User: The target is a gamma-glutamylcyclotransferase family protein from Solanoideae: MTIVEGASKSDSHFIFTYGTLKRGFPNHRLMENLISGGDVVFIGEYTTVETFPLCCGPYGIPYLINITGSGHRIRGELYKVNNSGLGPLDDLEGIEIGHYERLPVTVVGDGGETVMAEAYFAHRSFGEGMWKRCGEVGIEEFSMEVGKKYERKEKRPSNHDFLQDIRNFISNGD

The starting minibinder is: DLERFNIDLALFPESEQQILQAIAAAPGLADEILRRHFTPAERERVRRRFARNGSLAEMLRFIVALMLGPN

The two are predicted to dock like this:
Amino acid sequence: MTIVEGASKSDSHFIFTYGTLKRGFPNHRLMENLISGGDVVFIGEYTTVETFPLCCGPYGIPYLINITGSGHRIRGELYKVNNSGLGPLDDLEGIEIGHYERLPVTVVGDGGETVMAEAYFAHRSFGEGMWKRCGEVGIEEFSMEVGKKYERKEKRPSNHDFLQDIRNFISNGD
Amino acid sequence: DLERFNIDLALFPESEQQILQAIAAAPGLADEILRRHFTPAERERVRRRFARNGSLAEMLRFIVALMLGPN
Repeated sequence: MTIVEGASKSDSHFIFTYGTLKRGFPNHRLMENLISGGDVVFIGEYTTVETFPLCCGPYGIPYLINITGSGHRIRGELYKVNNSGLGPLDDLEGIEIGHYERLPVTVVGDGGETVMAEAYFAHRSFGEGMWKRCGEVGIEEFSMEVGKKYERKEKRPSNHDFLQDIRNFISNGD
Repeated sequence: DLERFNIDLALFPESEQQILQAIAAAPGLADEILRRHFTPAERERVRRRFARNGSLAEMLRFIVALMLGPN
């Protein structure tokens, strides 16, 4: 048995969130539901060790982009999630349709503890394009102020191909 | 009451509660109930998820995720 094999078979995952799943943000109620059901535990406030692009796409949706060394160190929250809790999170993040990808990220807590976690990065099919569209400056945090631009799903156009919205957003950049 | 499916309805607005309760009471009508809330592609994903797993609990939790997302 290796430490890595034991950890990979455990019913425990560390998920770093940086966007609408954070406390006080629109989708946190999914986390609250999962916490109430015993599938998720809030750990604390964490920051990425490496820098990454973070910017907003269509509808003010935040995207962490897997380009290490660009952007900023990203502020967010760490959660411990079992296998049952991971499913709904992957579903919200649209893993199946190619919206986000759950990929490794190393984060550090305010007390200096380093954790090897996972985060939802913009899918590789559009991440670099999104970074260029957003001007390649990025933000350090999806703050309450930045989050004011977020449009909840029910306020968005219906009968829409969401991935086409992303492609259109990227192609309309000036 | 949807606690048996690990859904705390109090965390959701009344409109979402009503949708989830209606589907829980009549799972075979999920597509009709969701017609005014989900795109055809989203409804197809719900149909496939329910057919694949057969679990009402899994279908309802998936519907919750789709009500909130894409993120």

Expert: Every structure and binding call here comes from prediction, not from measurement.

User: Label the binder variant with Ile7 to Thr and Asp8 to Asn as gain, loss, or neutral for binding.

Expert: A predicted loss, so the starting design remains the parent sequence. Loop residue 8 trades a backbone hydrogen bond with target Asn33 for a hydrogen bond to Ser36, and residue 7 stops brushing Asn33. Binder Asn6 and Leu11 also let go of Asn33, suggesting that the loop's hold there matters.

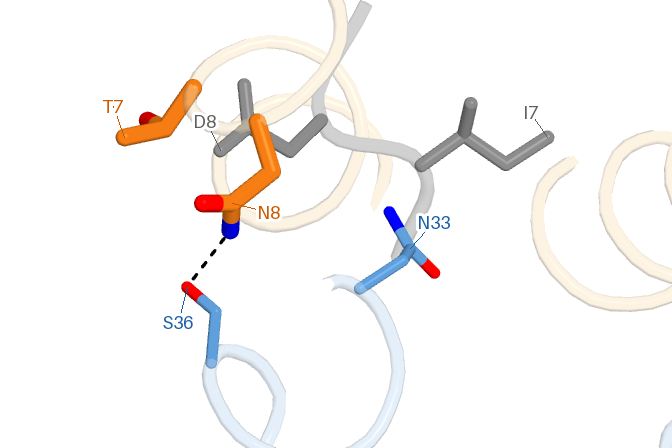
Asp8 to Asn and Ile7 to Thr, with old side chains gray, new ones orange, and target Asn33 and Ser36 blue. These views use one predicted model apiece and draw its polar contacts as dashes; the discussion ignores those that don't recur across predictions.

User: What do Thr39 to Phe, Glu42 to Asp and Arg45 to Phe do to the strength of the complex?

Expert: They greatly weaken it in the prediction, leaving no reliable placement for the binder. In the parent sequence, Glu42 and Arg45 of helix 3 form salt bridges with target Lys153 and Glu96, while loop residue Thr39 hardly makes contact. Aspartate's shorter reach and phenylalanine's lack of charge could disrupt those pairs.

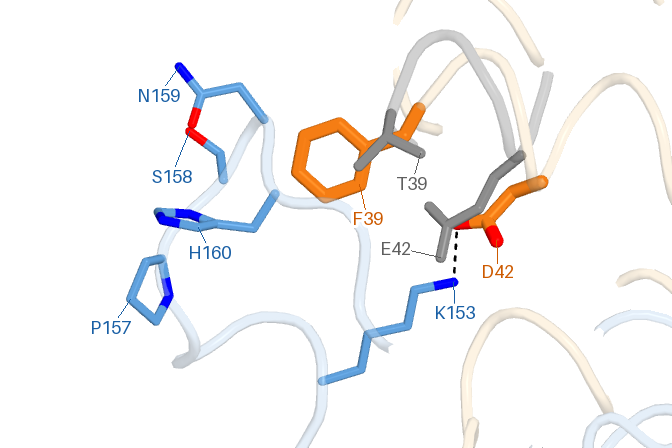
Thr39 to Phe and Glu42 to Asp, with target Lys153, Asn159 and His160.

User: Do Asn6 to Leu and Asn71 to Ala reduce binding?

Expert: Yes, predicted binding falls sharply, and no dependable complex emerges. Binder Asn6 has a backbone hydrogen bond to target Asn33, and the terminal Asn71 hydrogen-bonds to target Thr20, Asn27 and Glu93. Alanine has no side-chain amide to support that network, a plausible cause, though the swaps are not separated.

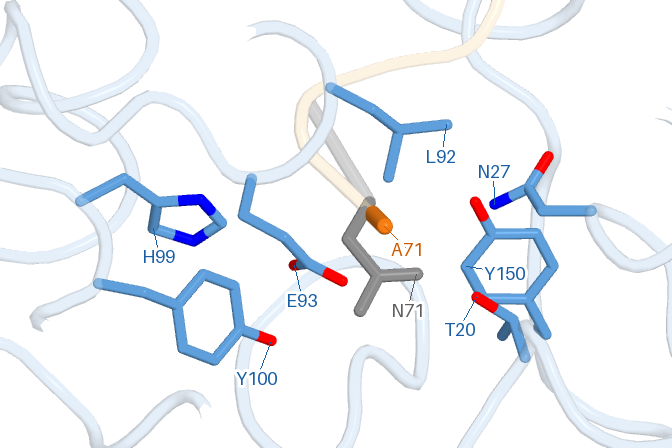
Asn71 to Ala, with target Thr20, Asn27, Leu92 and Glu93.

User: Describe how the variant with Phe62 to His, Gly69 to Asp and Pro70 to Ile binds compared with the parent sequence.

Expert: It is expected to bind far more weakly, and its position is uncertain. Originally, Phe62 in helix 4 rests against target Asp91. In the binder's tail, Gly69 and Pro70 make backbone hydrogen bonds to target Lys153 and Arg156. Glycine's flexibility and proline's fixed bend may shape the tail for those bonds.

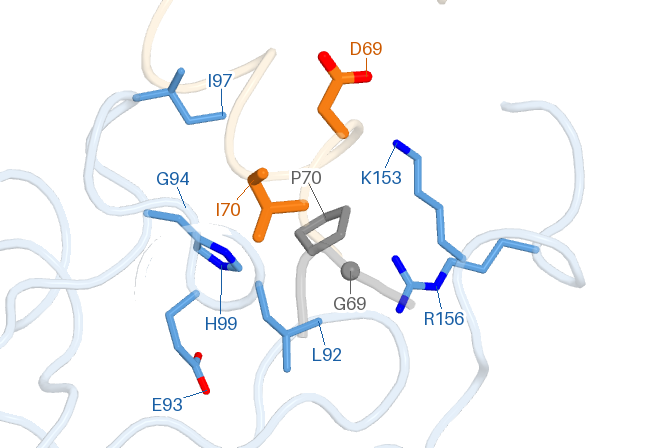
Pro70 to Ile and Gly69 to Asp, with target Ile97, Lys153 and Arg156.

User: I only have budget for variants that improve binding. Does Leu11 to Phe with Ile23 to Val and Phe62 to Met qualify?

Expert: It qualifies; predicted binding goes up, and this becomes the parent sequence. The larger Phe11 keeps the loop's contacts with target Glu32 and Asn33 and also reaches Ser36. Met62 still lies against target Asp91, and Val23 in helix 1 stays off the interface. Elsewhere, binder Arg48 gains a salt bridge with target Glu96, and binder Arg61 hydrogen-bonds to Ser84 and leans on Pro88. The broader interface may explain the gain, but no single swap can take credit.

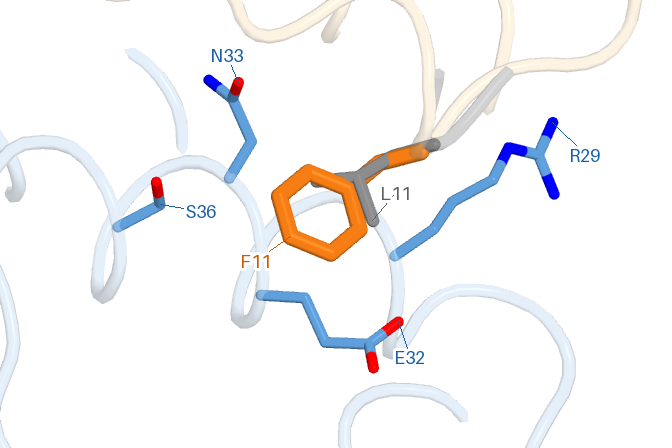
Leu11 to Phe, with target Arg29, Glu32, Asn33 and Ser36.

User: Is the variant with Phe11 to Val, Arg48 to Tyr and Asn71 to Gln a gain, a loss, or neutral?

Expert: A computed loss. The small Val11 no longer reaches target Ser36, and uncharged Tyr48 gives up the salt bridge to Glu96. Gln71 keeps a hydrogen bond to target Glu93 but loses those to Thr20 and Asn27, perhaps because its extra carbon displaces the amide.

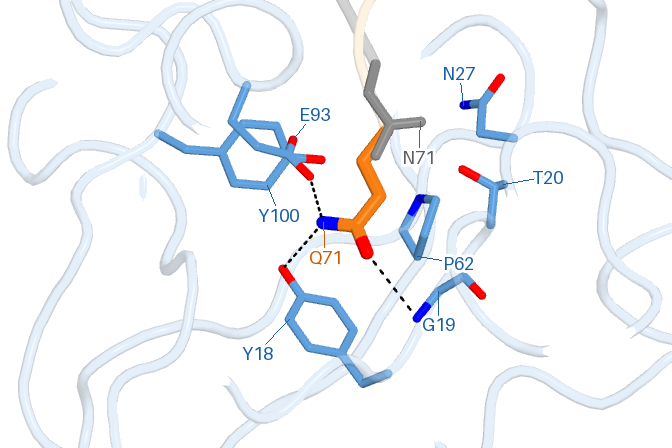
Asn71 to Gln, with target Thr20, Asn27, Glu93 and Tyr100.

User: What do Glu42 to Gly, Arg45 to Met and Asn71 to Gly do to the complex?

Expert: They are predicted to weaken it severely, and the binder has no trustworthy position. The swaps remove the charges that pair with target Lys153 and Glu96, along with the amide at the tail's tip. Glycine may also destabilize helix 3.

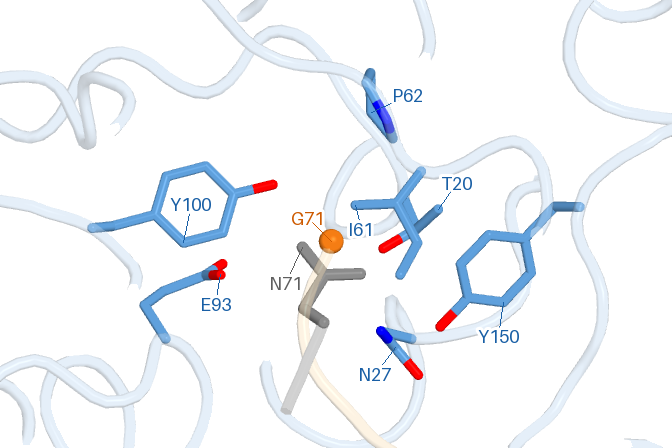
Asn71 to Gly, with target Thr20, Asn27 and Glu93.

User: Do Pro13 to Glu, Arg61 to Thr and Pro70 to Phe reduce binding?

Expert: Yes, modelled binding drops steeply. Loop residue 13 exchanges contact with target Arg29 for a salt bridge to Arg152, but the short Thr61 in helix 4 loses the salt bridge to target Asp39 and the hydrogen bond to Ser84. Phe70 leaves target Lys153 and Arg156 for Leu92, Ile97 and His99, and its binder neighbors Gly69 and Asn71 lose hydrogen bonds. These disruptions seem to outweigh the new contacts.

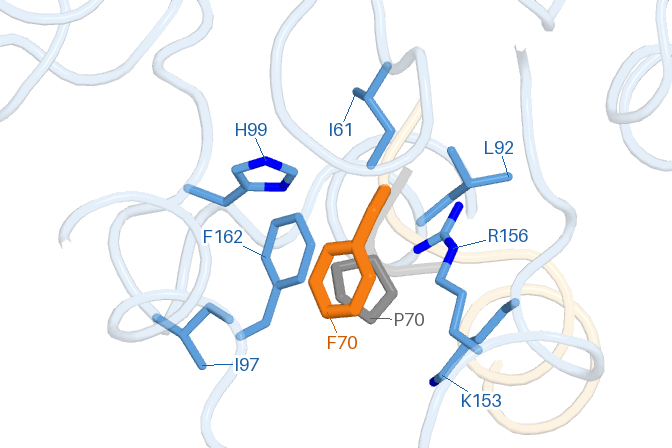
Pro70 to Phe, with target Ile97, His99, Lys153, Arg156 and Phe162.

User: How does the variant with Asp1 to Ser, Asn6 to Gly and Thr39 to Ser compare with the parent sequence?

Expert: It is predicted to bind about equally well, and is not carried forward. Loop positions 1 and 39 have little or no target contact either way. Gly6 keeps the hydrogen bond to target Asn33, as befits a bond made through the backbone.

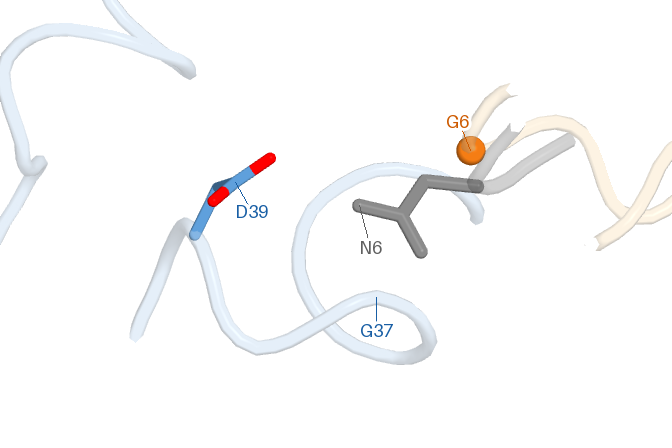
Asn6 to Gly, with target Gly37 and Asp39.

User: Does Ile7 to Val with Phe12 to Tyr qualify for my budget?

Expert: It doesn't; computed binding goes far down. Val7 still grazes target Asn33, and Tyr12, in the same loop, sits against Arg29 and Asn33 as phenylalanine does. Binder Pro13 loses touch with target Arg29, and binder Arg61 with Ser84, but these small changes hardly explain so large a drop.

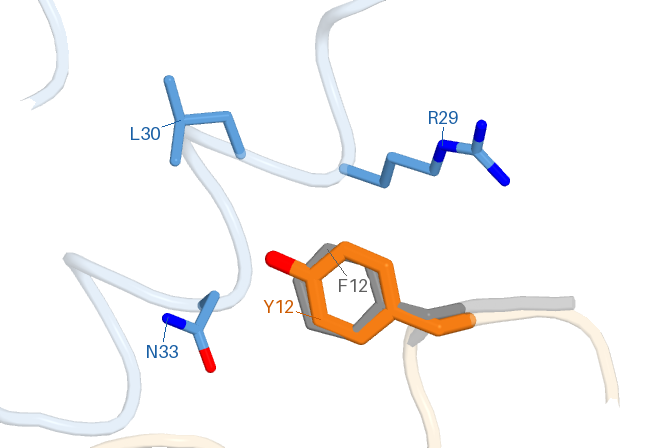
Phe12 to Tyr, with target Arg29, Leu30 and Asn33.

User: Label the variant with Pro13 to Glu and Phe38 to Leu as gain, loss, or neutral.

Expert: A predicted gain, making this the new parent sequence. Glu13 replaces proline's contact with target Arg29 by a salt bridge to Arg152, despite the like charge of Glu154 nearby. Loop residue 38 only skims target Lys153, before and after. The bridge is the likelier contributor, though it is not isolated. If so, the earlier loss with Glu13 probably reflects the accompanying swaps at 61 and 70.

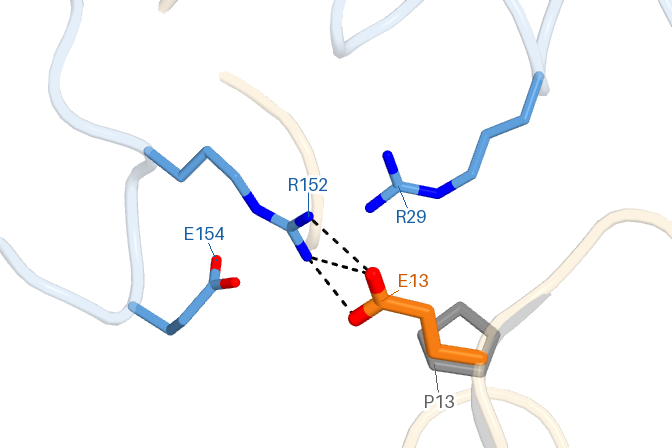
Pro13 to Glu, with target Arg29, Arg152 and Glu154.

User: What do Asp8 to Asn, Phe12 to Tyr and His37 to Arg do to the strength of the complex?

Expert: They weaken it greatly, by prediction. Asn8 retains its backbone bond to target Asn33, but Tyr12 loses contact with Arg29, and binder Arg61 releases target Ser84. New salt bridges, from binder loop residue Arg37 to target Glu154 and from binder Glu13 to Arg29, do not rescue it. Extra charge pairs are no guarantee of improvement.

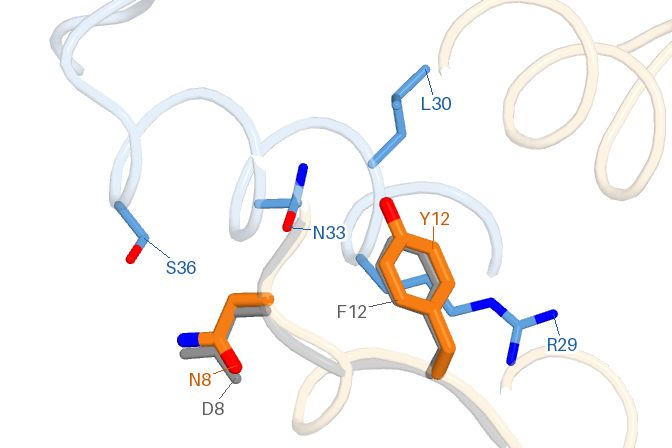
Phe12 to Tyr and Asp8 to Asn, with target Arg29, Leu30, Asn33 and Ser36.

User: Do Asp8 to Asn, Phe12 to Tyr and Ile19 to Thr reduce binding?

Expert: Yes, expected binding is much lower. Binder residues 6, 8, 11 and 12 all lose contact with target Asn33, as though the loop has lifted away. Position 19 has no lasting target contact in either form, but a polar threonine might unsettle helix 1 beside that loop.

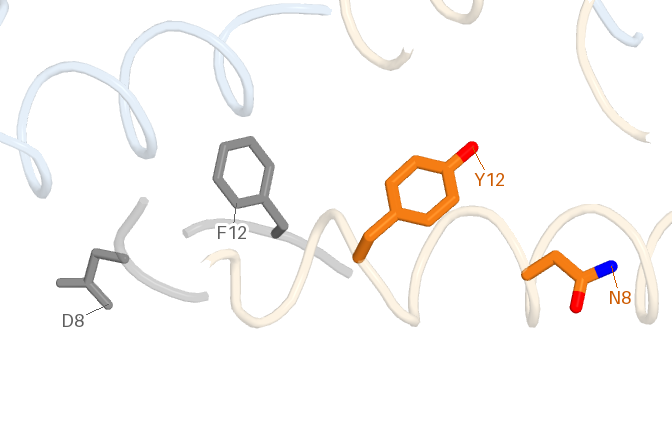
Phe12 to Tyr and Asp8 to Asn, with the old binder overlaid on the new pose and no target residue near enough to draw.

User: Describe how the variant with Ile7 to Val, Phe12 to Tyr and Ala57 to Gly binds.

Expert: It is modelled as binding more weakly than the parent sequence. Tyr12 keeps its packing and adds a hydrogen bond to target Asn33, Val7 remains marginal, and position 57 in helix 4 stays clear of the target. However, binder Arg61 loses target Ser84, and binder Leu68 loses Arg29. Every Tyr12 variant fares worse, hinting that the added hydroxyl is unwelcome, although other swaps always accompany it.

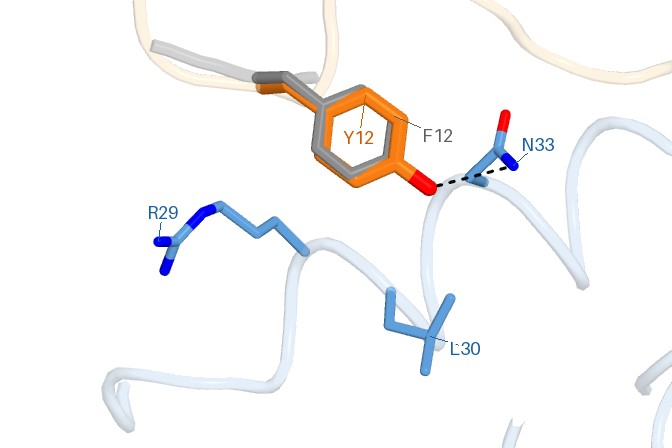
Phe12 to Tyr, with target Arg29, Leu30 and Asn33.

User: Does Ile7 to Thr with Asn71 to Gln earn a place in my budget?

Expert: It doesn't; predicted binding falls a long way. Gln71 again loses the hydrogen bonds to target Thr20 and Asn27, despite reaching Tyr100 and Tyr150. Thr7 drifts from target Asn33, and binder Asn6 and Asp8 lose their backbone bonds to it, though Asp8 forms a different hydrogen bond there. Both ends of the binder may contribute to the loss.

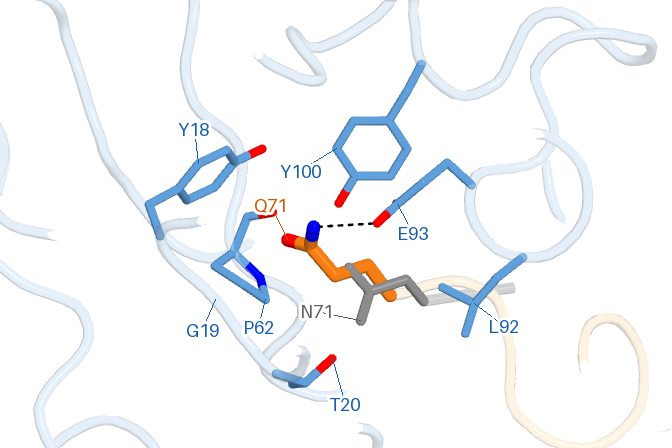
Asn71 to Gln, with target Thr20, Glu93 and Tyr100.

User: Which design comes out best overall?

Expert: The one carrying Leu11 to Phe, Pro13 to Glu, Ile23 to Val, Phe38 to Leu and Phe62 to Met. Its interface is confidently modelled, and its predicted binding is far better than the starting design's.

Its sequence is: DLERFNIDLAFFEESEQQILQAVAAAPGLADEILRRHLTPAERERVRRRFARNGSLAEMLRMIVALMLGPN

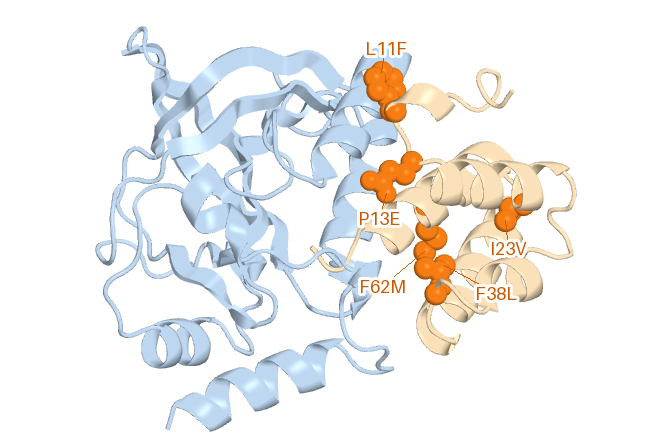
The whole final complex, with the target pale blue, the binder pale orange, and side chains that differ from the start as orange spheres.

User: What does this target want from a binder?

Expert: The predictions favor an early loop held against target Asn33, with backbone hydrogen bonds from binder positions 6 and 8 and phenylalanine rings at 11 and 12.

They also favor complementary charges. Binder glutamates at 13, 16 and 42 pair with target Arg152, Arg29 and Lys153, respectively. Binder arginines at 45 and 48 meet target Glu96, while those at 49 and 61 meet Asp91 and Asp39.

In helix 4, nonpolar Met62, Ala65 and Leu68 cover the target surface around Asp91 and Leu92. The preferred tail keeps Gly69 and Pro70 for backbone bonds to target Lys153 and Arg156, and ends in Asn71, whose short amide suits target Thr20, Asn27 and Glu93.

The predictions argue against lengthening or trimming binder Asn71, putting bulky residues at 69 or 70, removing the helix charges, and placing threonine at 7, asparagine at 8 or tyrosine at 12. Because every variant combines swaps, each of these preferences remains an inference.